User: The target is a macro domain-containing protein from Straboviridae.

Target sequence: MIIKEIDGDIVQLFREGNKIAHGCNCFHTMGAGVAGQLAKAFPGILKADKTHWPKGDLSKLGNYGSYYKHDAGYCFNLYTQYEPGPNVDYGAIANSFSKLNEMYVTTYSTPEIYIPKIGAGIAGGDWDIISKLINAVTPNLDIIVVNYKAY

Starting minibinder: MAVLKVKNLQELIRFMASIPEFPALGRRLLEKMEGMTPEEQREALREGVRLLNERLKDADLVFRV

Co-folded model of the target and the binder:
């Protein structure tokens, strides 16, 4: 569940060895927003997206992929919309977070995962709805919402 | 309290897949969906939304058709 909200830089948090997650479309585009910043700083994030599923594969929607960098952390690509742009999919948000949570159901430790306000920016979603969906499906995650602060 | 409109059966199936008790129900609905009439799909959507509201009553969410 969401346990707190902080000001910070999710790219720097990943660089520091943390687990992060962010919203992705199913068309291999990470040109804008948080996804664009991550792919620019860590090209392996976009490479992982391209390696696991073909461009436009509907099987991406509601799933997640992972990228590990040994001198950084884990990045989870959550497929929270099909097409780029203002096309948030609330069911895909719920499903992708639930699948991520399933990875940790049998662990006795609760991982901390840093996220932006997924779906609330360019994707056009309502964060009040999105945050409640995340909480309903993530009992085994400690989620920290990161608000970008310029510096 | 947030209100979430469930647009169609595909979205319903994704919500059901997100709840540990429902993955088998969501899978069966997906398998039957192509054989359903438009009216059968609307009935399945209404019943699925009712189940979501019952199981997620503590989530501060209301699902609607």
């Amino acid at each position: 569940m969401i346990i707190k909200e902080i000001d910070g830089d999710i790219v720097q948090l990943f660089r520091e060895g943390n687990k992060i997650a962010h919203g992705c479309n199913c068309f291999h585009t990470m040109g804008a927003g948080v996804a664009g910043q991550l792919a620019k700083a860590f090209p392996g994030i976009l490479k992982a997206d391209k390696t696991h599923w073909p461009k436009g594969d509907l099987s991406k929607l509601g799933n997640y992929g992972s990228y590990y960098k040994h001198d950084a952390g884990y990045c989870f690509n959550l497929y929270t919309q099909y097409e780029p742009g203002p096309n948030v999919d609330y069911g895909a948000i719920a499903n992708s977070f639930s699948k991520l949570n399933e990875m940790y159901v049998t662990t006795y430790s609760t991982p901390e995962i840093y996220i932006p306000k997924i779906g609330a920016g360019i994707a056009g979603g309502d964060w009040d709805i999105i945050s409640k969906l995340i909480n309903a499906v993530t009992p085994n995650l400690d989620i920290i919402v990161v608000n970008y602060k310029a510096y | 309290m947030a209100v979430l409109k469930v647009k169609n059966l595909q979205e319903l199936i994704r919500f059901m897949a997100s709840i540990p008790e429902f993955p088998a129900l969501g899978r069966r609905l997906l398998e039957k969906m192509e054989g359903m009439t438009p009216e059968e799909q609307r009935e399945a959507l209404r019943e699925g939304v009712r189940l979501l509201n019952e199981r997620l009553k503590d989530a501060d969410l209301v699902f609607r058709v």

Model: Every structure and binding outcome here comes from prediction, with nothing measured.

User: What do E11N and A59G do to the starting binder?

Model: The predicted effect is strongly negative. Binder E11, in the first helix, sits near the like charge of target D89, while loop residue A59 grazes target K132 and A136. Removing that repulsion might seem helpful, but the mutant has no reliable placement on the target, and neither mutation can be singled out. The starting design remains the incumbent.

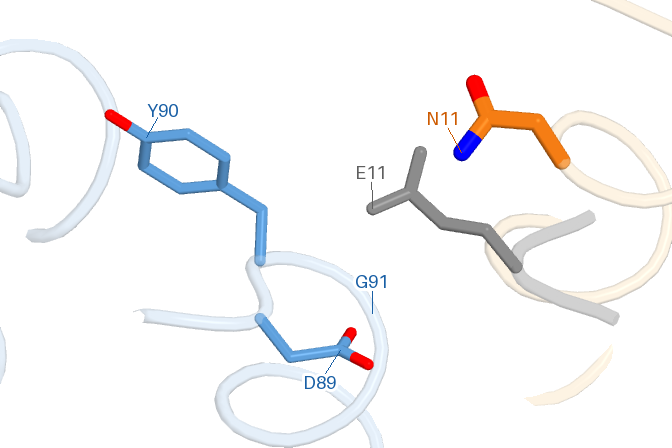
E11N beside target D89, Y90 and G91, with the old side chain gray, the new one orange and target residues blue. Dashes in these pictures mark polar contacts in a single prediction; only those that persist from model to model count as bonds in the text.

User: How about L56D with A59S?

Model: The calculation disfavors this pair. Binder L56, in the third helix, and A59 both lie lightly against target A136. Polar replacements may suit that nonpolar spot poorly, but the mutant's position is too uncertain to show new contacts. Neither mutation is kept.

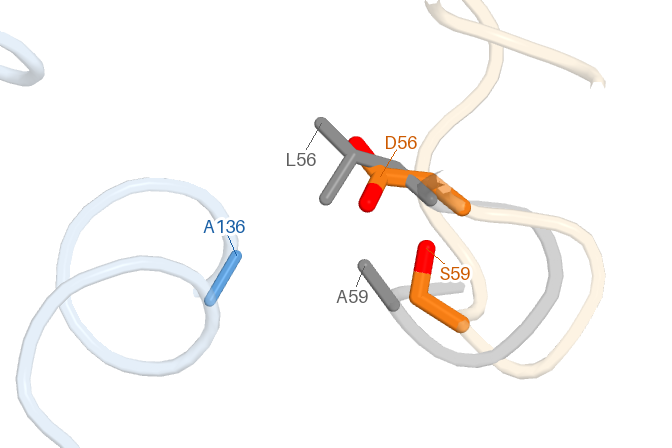
A59S and L56D near target A136, with the mutant laid onto the earlier design's pose.

User: What happens with F22L?

Model: The predicted effect is positive, and this mutant becomes the incumbent. Position 22, in the binder's second helix, makes no consistent contact with the target as either phenylalanine or leucine. The contacts do not explain the gain, though leucine might fit better within the binder itself.

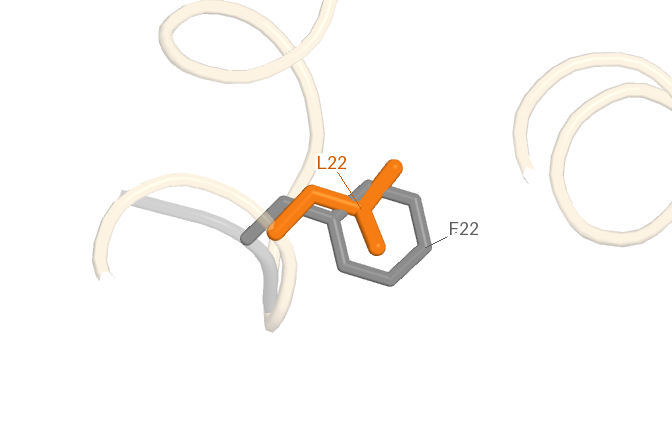
F22L, with no target residue close enough to be drawn.

User: And V3T?

Model: It is favored by the calculation and joins F22L in the incumbent. Valine and threonine both suit a strand, and either one at this first-strand position only brushes target I129.

The differences appear elsewhere. Binder K7 gains a salt bridge to target D89, binder A2 eases away from target I129, and binder S18 loses its hydrogen bonds to the backbone of target A94 and N95. The new charge pair may outweigh those losses.

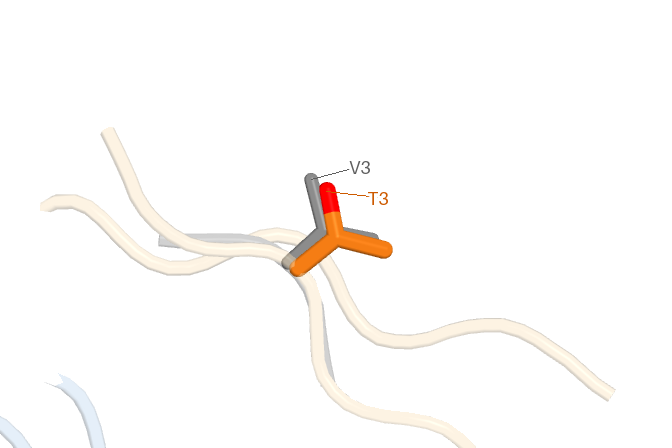
V3T, with no target residue near enough to appear.

User: What does S18T do?

Model: It has a large negative predicted effect, so serine stays. Binder S18, in the first helix, rests against target A94. Threonine touches N95, S98 and V137 as well, but more contact need not mean a better fit. Its branched side chain may crowd the target helix, and it is also less comfortable in a helix itself.

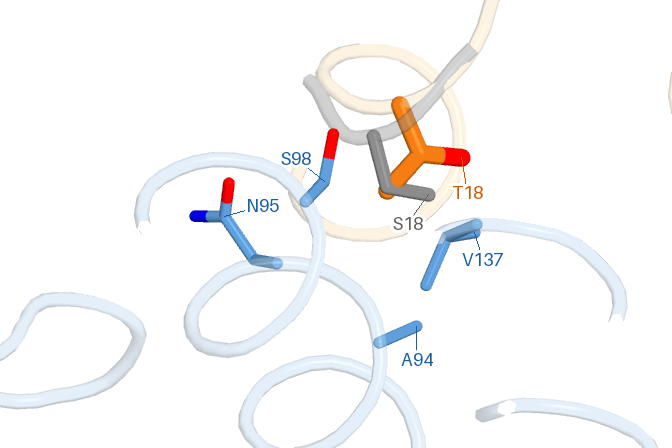
S18T among target A94, N95, S98 and V137.

User: What about R14H together with A17Q?

Model: These first-helix mutations are disfavored by the calculation, and both are dropped. Binder R14 lies along target L61, G91 and A92 and forms a salt bridge with D89. Histidine keeps L61 and G91 and meets N95, but gives up A92 and the bridge.

Binder A17 only skims target N95 and S98, whereas glutamine hydrogen-bonds to N95. That bond may not make up for the lost charge pair, although the two effects are not separated here.

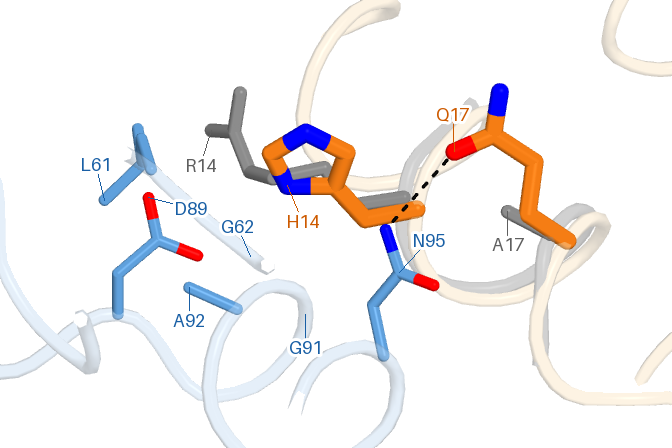
R14H and A17Q with target L61, D89, G91, A92 and N95.

User: How do A59V and L61R in the binder fare?

Model: The predicted effect is sharply negative, leaving the incumbent as it is. The binder's L61, in its second strand, nestles against target I129, K132 and L133, with binder A59 at the edge of that patch. The mutant finds no dependable binding position. Arginine would bring a positive charge onto a greasy surface beside a lysine, a plausible cause, but valine may contribute too.

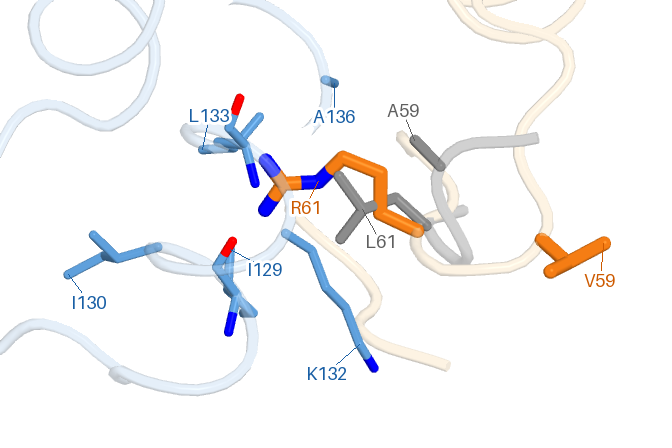
L61R and A59V near target I129, K132, L133 and A136, with the mutant laid onto the earlier design's pose.

User: What comes of S18D with R28E?

Model: The calculation strongly disfavors them, and neither carries forward. Binder S18 faces target A94, while R28, in the second helix, has no lasting target contact. The mutant cannot be placed with confidence. Aspartate may be too large and too charged for the space beside A94, though the charge reversal at 28 could also disturb the binder.

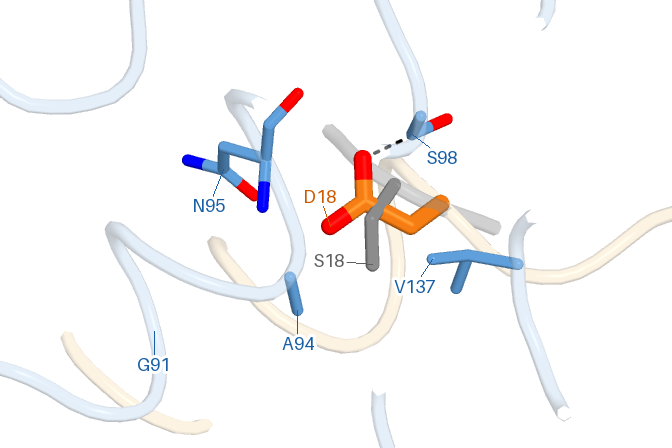
S18D with target G91, A94, N95, S98 and V137.

User: And E11N paired with R14Y?

Model: Their predicted effect is negative by a wide margin, so the incumbent holds. In the incumbent, E11 hydrogen-bonds to the backbone of target Y90 and G91 despite the nearby D89. Asparagine keeps no stable contact. Tyrosine at 14 touches target L61, G91 and N95 and hydrogen-bonds to the L61 backbone, but cannot replace arginine's salt bridge.

Binder K7 also loses D89, and binder F63 leaves target L133. Binder A2 regains target I129, and binder S18 bonds to N95 and S98, apparently too little to compensate.

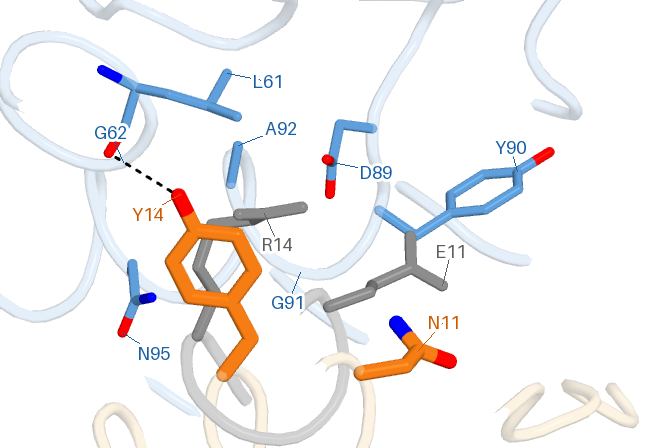
R14Y and E11N with target L61, D89, Y90, G91 and N95.

User: What is the outcome for F15M and D60Y?

Model: The pair is heavily disfavored by the calculation and is set aside. Binder F15, in the first helix, fits against target Y90, G91, A94 and L133, and binder D60, in a loop, forms a salt bridge with target K132. The mutant has no trustworthy docked structure. Methionine lacks the broad aromatic face and tyrosine lacks the charge, so either loss could be responsible.

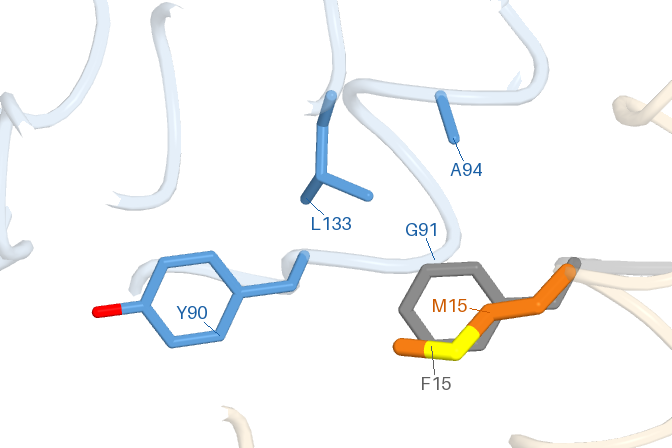
F15M with target Y90, G91, A94 and L133.

User: What does R14S do alone?

Model: Its predicted effect is negative, and arginine stays. Serine hydrogen-bonds to target N95 but gives up the D89 salt bridge and the contacts with target L61, G91 and A92. Binder K7 and E11 also lose their links to target D89 and Y90, while binder A2 gains I129 and binder S18 bonds to N95.

This single mutation suggests that arginine's reach and charge help hold its neighbors against the target too.

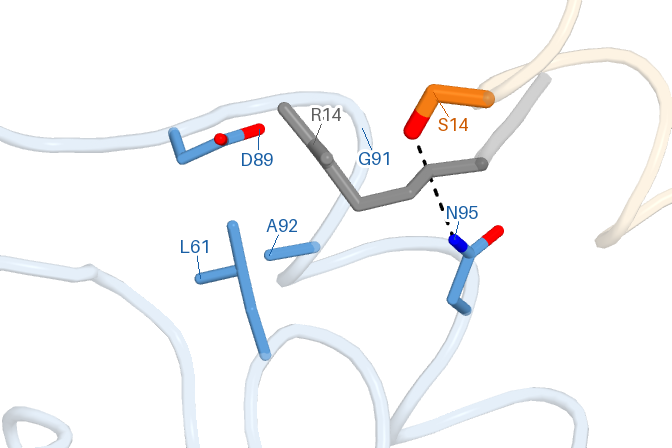
R14S with target L61, D89, G91, A92 and N95.

User: How about L4N with F63W?

Model: The calculation disfavors this mutant by a large margin, so it is discarded. Binder L4, in the first strand, covers target Y90, I129 and L133, and binder F63, in the second, also leans on L133. No convincing arrangement of the complex survives. Asparagine may be too polar for this hydrophobic patch, tryptophan too bulky, or both.

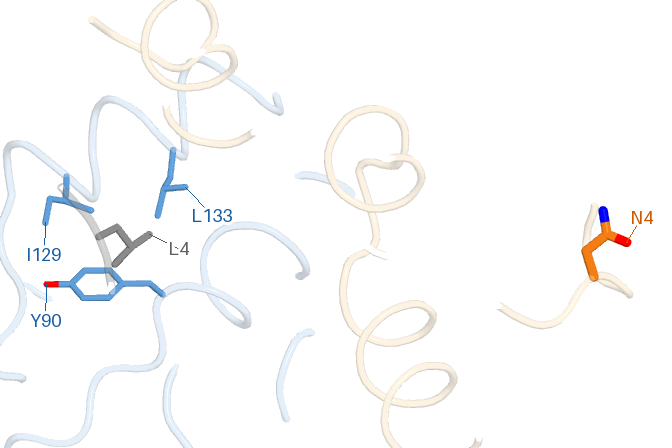
L4N near target Y90, I129 and L133, with the mutant laid onto the earlier design's pose.

User: What follows from R14D and D60Q?

Model: The predicted effect is strongly negative, and the incumbent is unchanged. Aspartate at 14 loses arginine's contacts and just grazes target N95. Glutamine at 60 still touches target K132, but without a salt bridge. The binder shifts, and its K7 and E11 lose their links to target D89 and Y90. Giving up charge pairs on both sides of the site probably explains the size of the drop.

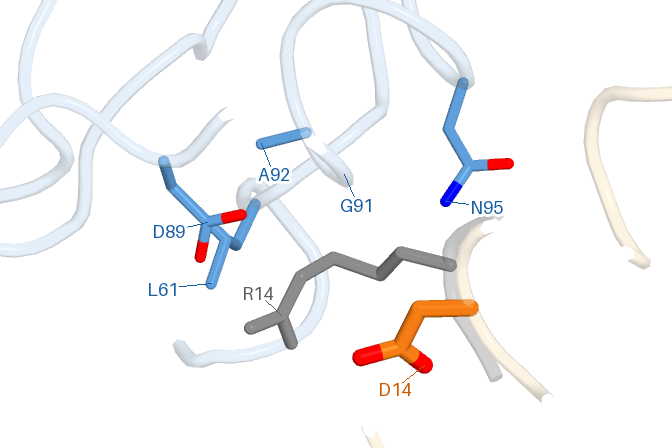
R14D with target L61, D89, G91, A92 and N95.

User: What about A2S with P23R?

Model: This mutant is favored by the calculation and takes over as the incumbent. Binder A2, in the first strand, has only glancing contact with target D128, I129 and K132, whereas serine hydrogen-bonds to K132. In the second helix, P23 has no regular target partner, but arginine reaches target E102 to form a salt bridge.

Binder E11 loses its bond to the target G91 backbone. Either new polar contact could account for the net gain.

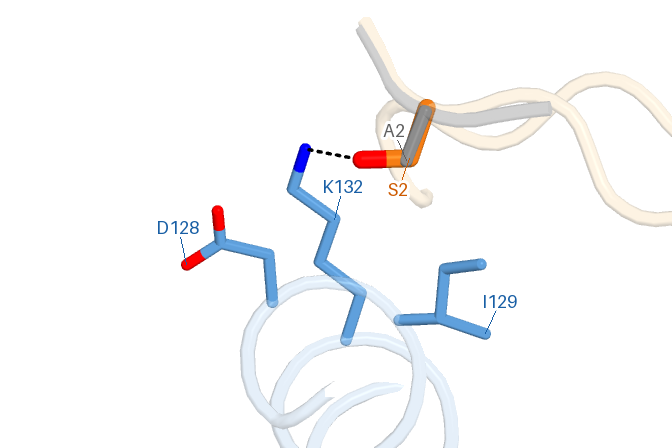
A2S beside target D128, I129 and K132.

User: How does S18P fare?

Model: The predicted effect is large and negative, so proline is not kept. Serine touches target A94, and proline adds S98 and V137. As with threonine, the wider contact comes with a poorer result. Crowding is again plausible, and proline also lacks the backbone NH that a helix needs for its hydrogen bonds.

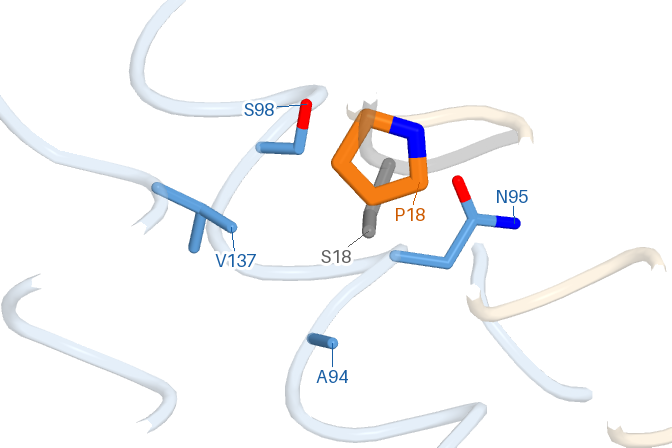
S18P among target A94, N95, S98 and V137.

User: And S18A with L61I in the binder?

Model: The calculation favors the pair, and both enter the incumbent. Alanine keeps serine's contact with target A94, adds N95 and hydrogen-bonds through its backbone to S98. Isoleucine at binder position 61 retains target K132 and L133 but lets go of I129. Binder R14 also settles more closely against target D89.

Small, helix-friendly alanine fits the idea that position 18 has little room, and isoleucine suits a strand, but their contributions cannot be separated.

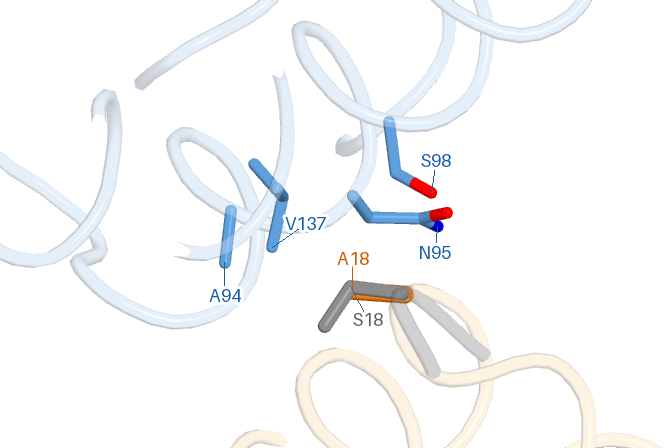
S18A among target A94, N95, S98 and V137.

User: Which design is best overall?

Model: The current incumbent, carrying A2S, V3T, S18A, F22L, P23R and L61I. It is strongly favored over the start by the calculation, and its interface is predicted with confidence.

Final sequence: MSTLKVKNLQELIRFMAAIPELRALGRRLLEKMEGMTPEEQREALREGVRLLNERLKDADIVFRV

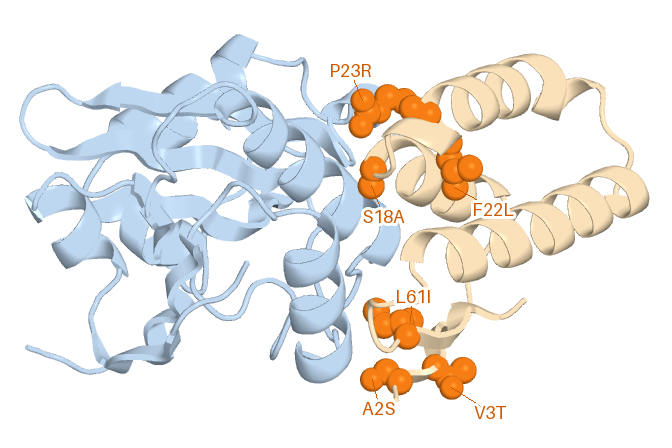
The whole final complex, with the target pale blue, the binder pale orange and side chains that differ from the start as orange spheres.

User: What does this target want from a binder?

Model: The predictions favor a hydrophobic center flanked by charge pairs. Binder L4, F15, I61 and F63 together cover target Y90, A94, I129 and L133. Around them, binder R14 pairs with target D89, D60 with K132, and R23 with E102, while binder S2 hydrogen-bonds to K132 and E11 to the Y90 backbone. Position 18 does best with a small side chain, alanine or serine. T3 and L22 are also favored, for less evident reasons.

The clearest things to avoid, each predicted from a single mutation, are threonine or proline at 18 and trading the long, charged R14 for serine. Paired mutations also argue, less directly, against polar residues in the hydrophobic center, neutralizing D60, and replacing E11 merely because it lies near another negative charge.